# Reading an antibody interface with a phage tail assembly chaperone

The target is a tail assembly chaperone from Caudoviricetes: MAKQPQFTVRDIDGEPIAGDDRLDSSLKYIAAEADGYITNRAQEVVYDARPVALPEESPDEEEDDSAEDRVRS

The starting binder is an antibody Fv: VH: EVQLVQSGAEVKKPGESLKISCKGSGYIITNLIIGWVRQMPGKGLEWMGMIFPDDSDTRYSPSFQGQVTISADKSITTAYLQWSSLKASDTAMYYCARVRYPEYVFILDPWGQGTLVTVSS VL: DIVMTQTPLSSPVTLGQPASISCRSSQSLVNMAGVDVLSWLQQRPGQPPRLLIYKGSTRFSGVPDRFSGSGAGTDFTLKISRVEAEDVGVYYCMQGVQLPFTFGGGTKVEIK

Folding the sequences together gives this model.
């Protein structure tokens, strides 16, 4: 039987896209880039980069950003 | 829209140390992965390794493990490649490139302009 | 390490004529997601490499449609439908399926 890796990266739809026996920065990076998560062999989520659903709408609140606009890429 | 700007060309003697740099510019970027590629005169491209600047996790090609040090300073979005003792065989063009993962594949884009390192007596 | 073999080593072509470059890998470049992790790079004289094609056949942004990639698994081809003077340079395939990333030996495209 093919050996399942200790950790599997899954995309947002739960499809396996990468795996390794070590939970390292490359797997976490792949998960983050795919908006996905990492499971172990017991199917437990050990790293989760999926987007969080926003709560029910409330009045807009502006973020306090050191009184200056933040420069972002 | 990320650009990578490398430090200038170097002329060195065997036994000297050297640290060359690769600075990301454009928007402020978290999780910028930088790889290093060697091109010896008249030769092809060779993967040297890469660094994850957020946690400084570094992955070397086996051929370069122990031969160079890859490092980063994420506060200035800069990666480095350094030698403690240069050899004539280190004469090459050195490129940095951003490692990205669009659509489940690793790619190298963009590339820096290159740093020519010449090591001769 | 995955060995990447390119042919031909040199491809002299007449302006306006097609060029075709082959890349073979020592093992499959298909990742767990079922995608071929094969890139084509162009290096013009005196310039850094630039990305042309990824995923075997997807043109990168800003790349003219005379460049096309095909193939799968272990066999890939880059074609230039009508070579222009600006296409002179060395072309590399690259696999990104496993570390260390590896490159083909390069194919020099030049005008004869």
């Amino acid at each position: 039987m093919a050996k399942q890796p200790q950790f599997t990266v899954r995309d947002i739809d739960g499809e396996p896209i990468a795996g390794d026996d070590r939970l390292d920065s490359s797997l976490k990076y792949i998960a983050a880039e795919a908006d996905g998560y990492i499971t172990n062999r017991a199917q437990e989520v050990v790293y989760d980069a999926r987007p969080v659903a926003l709560p029910e709408e409330s009045p807009d609140e502006e973020e306090d950003d050191s009184a200056e606009d933040r420069v972002r890429s | 829209e990320v650009q990578l700007v490398q430090s200038g060309a170097e002329v060195k003697k065997p036994g000297e140390s050297l640290k060359i740099s690769c600075k990301g510019s454009g928007y402020i970027i978290t999780n910028l992965i930088i790889g290093w590629v060697r091109q010896m005169p008249g030769k092809g491209l060779e993967w040297m390794g890469m660094i994850f600047p957020d946690d400084s996790d570094t992955r070397y090609s086996p051929s370069f493990q122990g031969q160079v040090t890859i490092s980063a300073d994420k506060s200035i979005t800069t990666a480095y490649l350094q030698w403690s003792s240069l050899k004539a065989s280190d004469t090459a063009m050195y490129y940095c490139a951003r490692v990205r993962y669009p659509e489940y594949v690793f790619i190298l884009d963009p590339w820096g302009q290159g740093t020519l390192v010449t090591v001769s007596s | 390490d995955i060995v990447m073999t390119q042919t031909p080593l040199s491809s002299p072509v007449t302006l306006g004529q097609p060029a075709s470059i082959s890349c073979r890998s020592s093992q499959s470049l298909v990742n767990m997601a079922g995608v071929d992790v094969l890139s084509w790079l162009q290096q013009r004289p005196g310039q850094p490499p630039r990305l042309l094609i990824y995923k075997g056949s997807t043109r990168f942004s800003g790349v003219p449609d005379r460049f096309s990639g095909s193939g799968a698994g272990t066999d890939f081809t880059l074609k230039i439908s009508r070579v222009e003077a600006e296409d002179v340079g060395v072309y590399y395939c690259m696999q990104g399926v496993q570390l260390p990333f590896t490159f083909g030996g390069g194919t020099k495209v030049e005008i004869k």

The site centres on a target helix carrying S25, S26, Y29, I30, A32, E33 and A34, with D24 just before it. Beside the helix lie target D11, P16 and a strand that includes I17 and A18. The VH loops cover the helix, while VL CDR-L1 meets the strand. Residues are numbered sequentially along each chain, without an antibody numbering scheme.

Every complex described here is a computed model, so every binding outcome is a prediction.

## 1. VH I33V

What happens when this CDR-H1 isoleucine is shortened by one carbon? Predicted binding is improved. Valine rests against target Y29 as isoleucine did, while VH Y101 loses its packing on that ring. A smaller branched side chain may fit more comfortably, though the contacts alone do not explain the gain. I33V joins the parent sequence, the best design so far, on which each new variant is built.

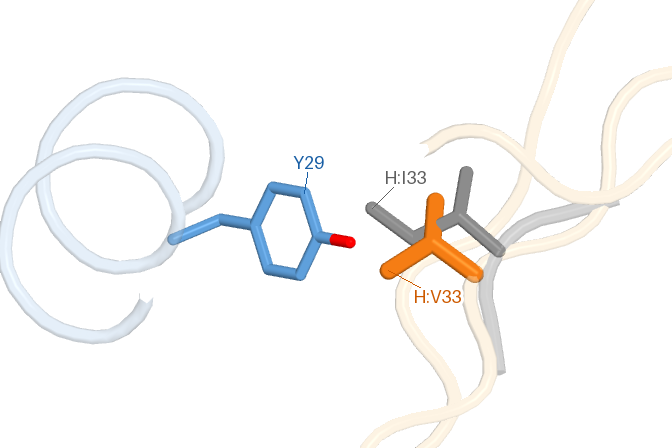
VH I33V beside target Y29, with the old side chain gray, the new one orange and the target blue. Dashes in these pictures mark polar contacts in a single prediction; the discussion ignores those that don't recur across predictions.

## 2. VH N31Q

Does the length of an amide side chain matter in the same loop? Predicted affinity is much higher with glutamine. Both residues pack on target Y29, but neighbouring VH T30 now lies against target A32 and hydrogen-bonds to E33. The extra methylene may let the loop settle more fully along the helix. N31Q is carried forward.

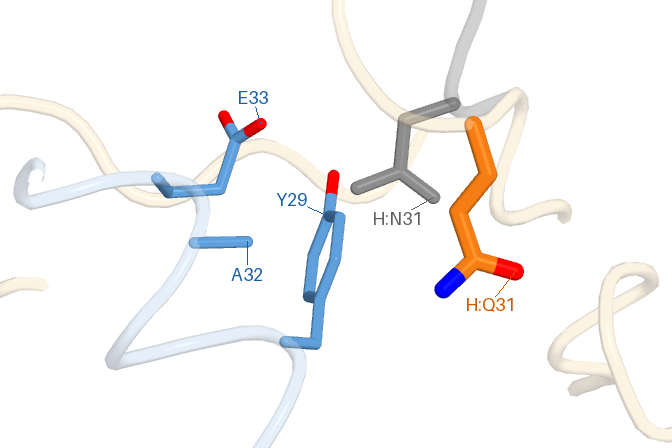
VH N31Q with target Y29, A32 and E33.

## 3. VH D57G

What follows from removing this CDR-H2 side chain? The substitution is expected to reduce affinity sharply. Aspartate packs against target S25 and hydrogen-bonds to it, whereas glycine only grazes it. VH T30 also loses its contacts, and VH Q31 its packing on target Y29, suggesting a wider shift. A new hydrogen bond from VH R59 to target S26 and renewed packing of VH Y101 on target Y29 do not compensate.

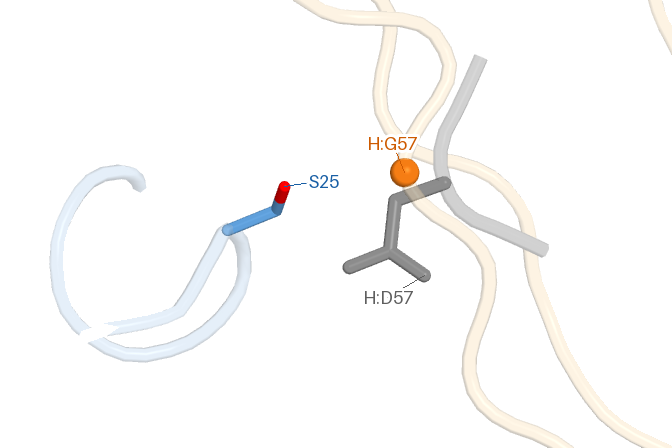
VH D57G with target S25.

## 4. VL M32I

Is one hydrophobic residue equivalent to another in CDR-L1? This variant is far inferior by the score, so methionine stays. Both side chains touch target P16, I17 and A18, leaving the difference unexplained by contacts. Perhaps flexible methionine follows the surface of the strand more closely than isoleucine, which branches next to the backbone.

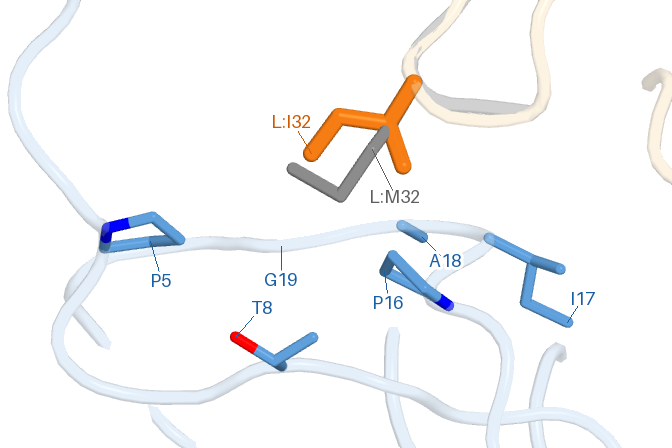
VL M32I among target residues including P16, I17 and A18.

## 5. VH D57V

How does a small hydrophobic residue fare at position 57? Predicted binding is greatly reduced. Valine still sits against target S25 but cannot accept a hydrogen bond from its hydroxyl. As with glycine, VH T30 loses its contacts and VH Q31 its packing on target Y29. Filling the space appears to be insufficient.

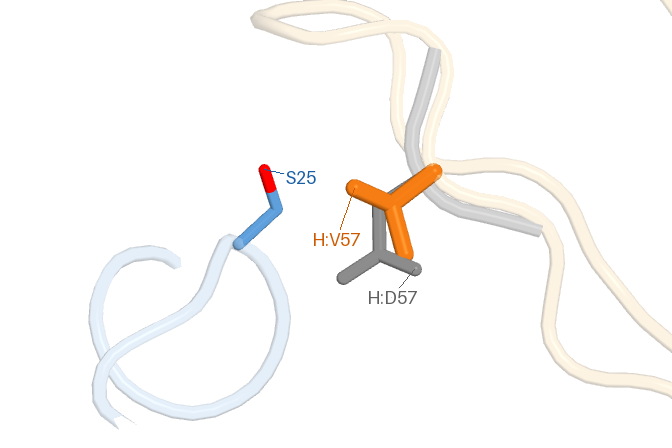
VH D57V near target S25, with the old binder laid onto the new pose.

## 6. VH T30E

What does a negative charge do at this CDR-H1 position? Predicted affinity is lower, and threonine is retained. Its packing on target A32 and hydrogen bond to E33 disappear in the variant, where glutamate places a carboxylate close to that of target E33. Repulsion between like charges probably adds to the cost of the lost contacts.

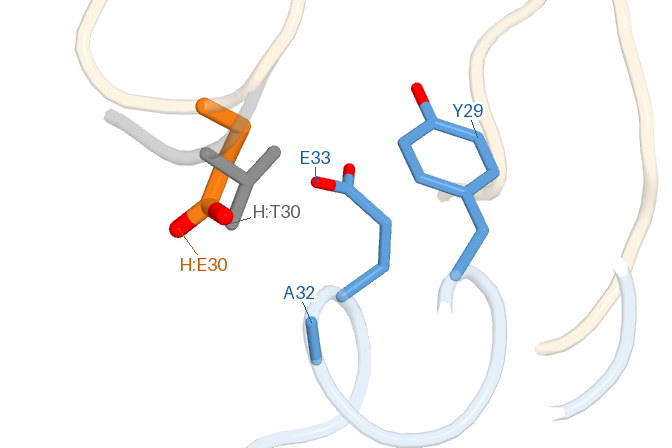
VH T30E with target Y29, A32 and E33.

## 7. VH P102I

What if isoleucine replaces this proline in CDR-H3? The substitution is expected to enhance affinity, and it enters the parent sequence. Neither residue makes lasting contact with the target, so the interface offers no direct explanation. Proline restricts the backbone, and replacing it might help nearby VH Y101 and Y104 find favourable positions.

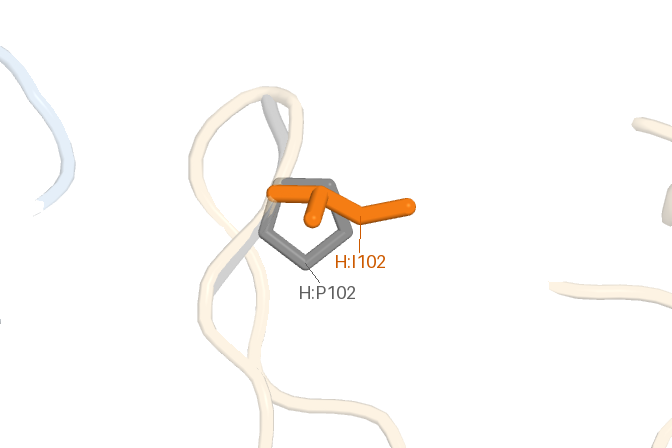
VH P102I, with no target residue close enough to be drawn.

## 8. VH F52S

What comes of exchanging a CDR-H2 aromatic ring for a small hydroxyl group? Predicted affinity is far lower. Phenylalanine spans target S25, S26 and Y29, while the serine variant cannot be placed reliably on the target. Its contacts are therefore unknown, but losing a broad surface against the helix is a plausible cause. Phenylalanine stays.

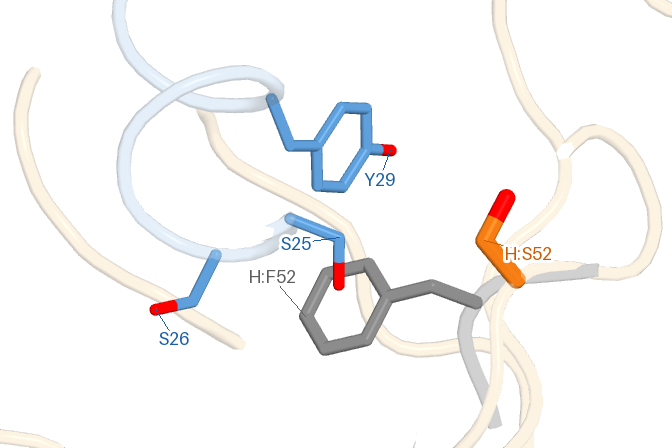
VH F52S with target S25, S26 and Y29.

## 9. VH P53L

How does the adjacent CDR-H2 position respond to leucine? Predicted binding is essentially unchanged. Neither proline nor leucine consistently touches the target, which may explain the tolerance. The parent sequence keeps proline.

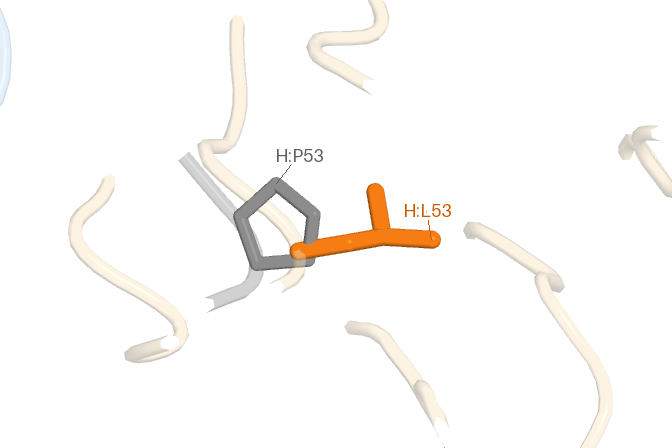
VH P53L, with no target residue near enough to appear.

## 10. VH D55L

What happens when this CDR-H2 aspartate becomes nonpolar? The variant is markedly inferior by the score and is set aside. Leucine packs against target S25 where aspartate made a hydrogen bond, and the bond between VH T30 and target E33 also goes. The target serine seems better served by a polar partner.

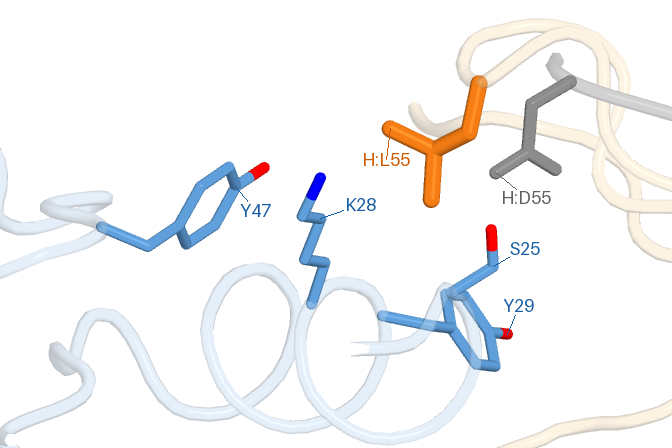
VH D55L with target S25, K28, Y29 and Y47.

## 11. VH D57N

Does it matter whether position 57 carries an acid or its neutral amide? Predicted binding is strongly reduced with asparagine, although it keeps both the packing and the hydrogen bond with target S25. As with glycine and valine, VH Q31 stops packing on target Y29 and VH T30 loses its bond to target E33. Together, these variants suggest that the carboxylate itself helps maintain the pose, so aspartate remains.

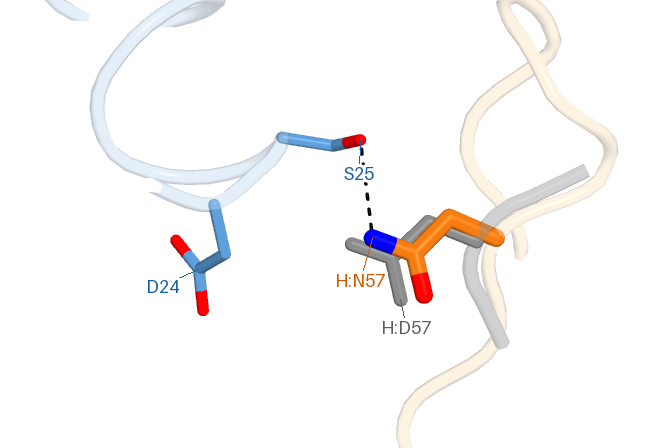
VH D57N near target D24 and S25, with the old binder overlaid on the new pose.

## 12. VH F106K

What is the effect of lysine in place of this CDR-H3 phenylalanine? It is expected to reduce affinity greatly. The ring lies against target Y29 and I30, whereas the lysine variant yields no trustworthy arrangement of the complex. A charged amine is probably costly to bury against this largely nonpolar patch.

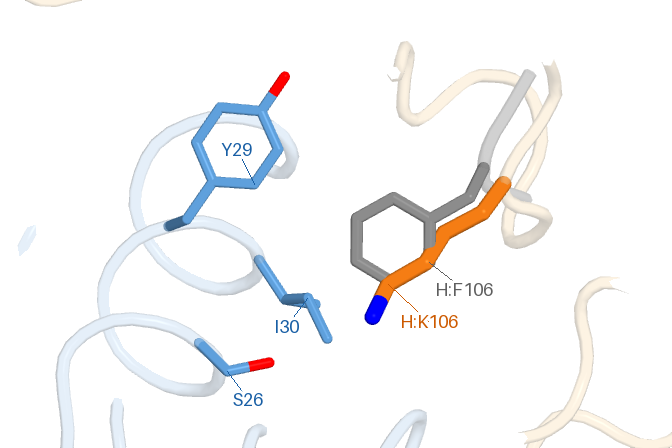
VH F106K with target S26, Y29 and I30.

## 13. VH T30H

How does histidine compare with threonine at position 30? Predicted affinity is about the same, and the parent sequence is unaltered. Both residues pack on target A32 and E33 and hydrogen-bond to the latter. Considered alongside glutamate, this suggests that offering a hydrogen-bond donor without a negative charge matters more here than size.

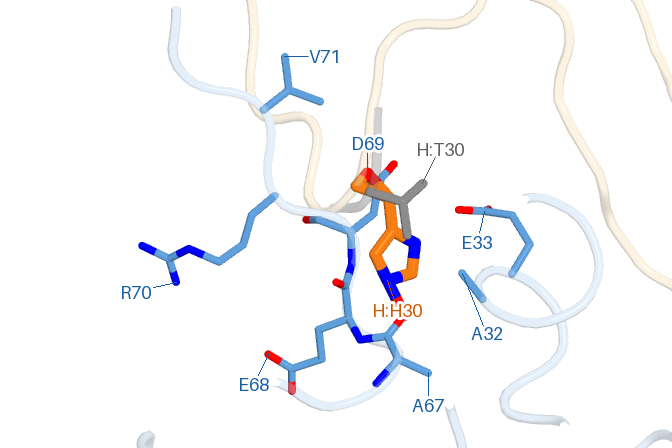
VH T30H near target A32, E33 and A67 to V71, with the old binder laid onto the new pose.

## 14. VH F106H

What about a smaller, more polar ring at position 106? Predicted affinity is much lower. Histidine keeps the contact with target I30 but loses the packing on Y29. Both substitutions here point to a need for a large nonpolar surface that reaches the two residues, and phenylalanine is kept.

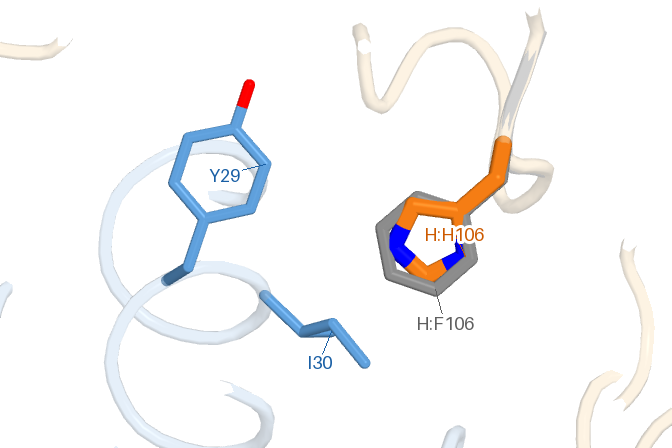
VH F106H with target Y29 and I30.

## 15. VH Y101L

How does leucine perform in place of this CDR-H3 tyrosine? It is far inferior by the score, so tyrosine stays. Both residues pack on target I30 and E33, so the contact partners do not account for the result. The flat ring may cover the helix more closely than a shorter, branched chain.

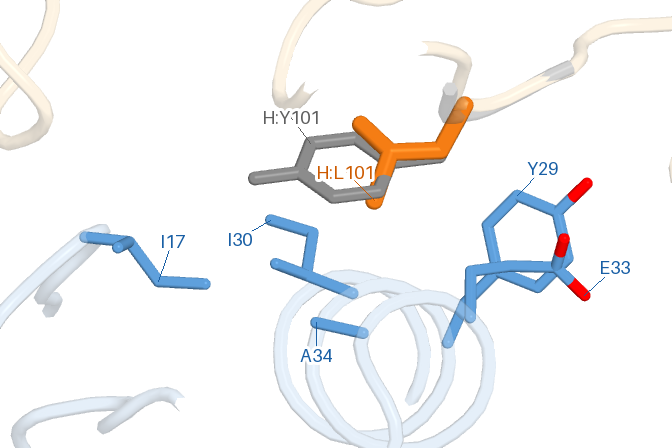
VH Y101L with target I17, Y29, I30, E33 and A34.

## What the target asks of a binder

The best design carries VH N31Q, I33V and P102I, and its predicted affinity is much higher than that of the start: VH: EVQLVQSGAEVKKPGESLKISCKGSGYIITQLVIGWVRQMPGKGLEWMGMIFPDDSDTRYSPSFQGQVTISADKSITTAYLQWSSLKASDTAMYYCARVRYIEYVFILDPWGQGTLVTVSS VL: DIVMTQTPLSSPVTLGQPASISCRSSQSLVNMAGVDVLSWLQQRPGQPPRLLIYKGSTRFSGVPDRFSGSGAGTDFTLKISRVEAEDVGVYYCMQGVQLPFTFGGGTKVEIK

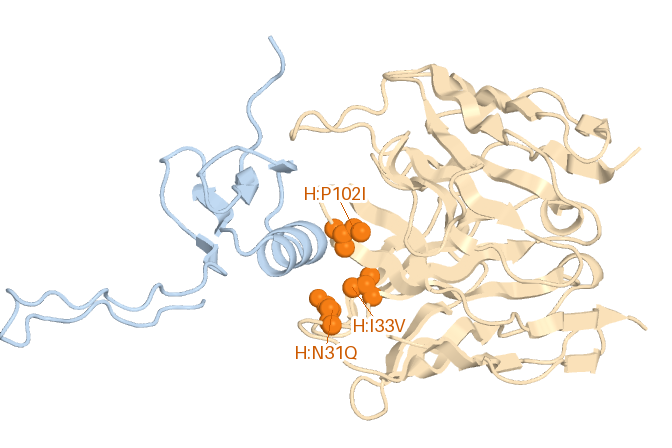
The final complex, with the target pale blue, the binder pale orange and the side chains at VH N31Q, I33V and P102I as orange spheres.

The predictions favor large aromatic side chains along the target helix: VH F52 over S25, S26 and Y29, VH F106 over Y29 and I30, and VH Y101 over I30 and E33. Around target Y29 they prefer glutamine at VH 31 and valine at VH 33. They also favor aspartates at VH 55 and 57 beside target S25, threonine or histidine at VH 30 beside target E33, and methionine at VL 32 on the strand. Away from direct contact, isoleucine is preferred to proline at VH 102.

The modelled interface also includes a salt bridge from VH R59 to target D24, hydrogen bonds from VH Y104 to target D11 and from the VH V99 backbone to target Y29, and VL A33 against target I17. No variant tests these positions.

The predictions argue against shrinking the tested aromatics, neutralising either aspartate or placing an acid next to target E33. Even substitutions that keep the same target partners, such as VL M32I and VH D57N, can carry a large cost in predicted affinity.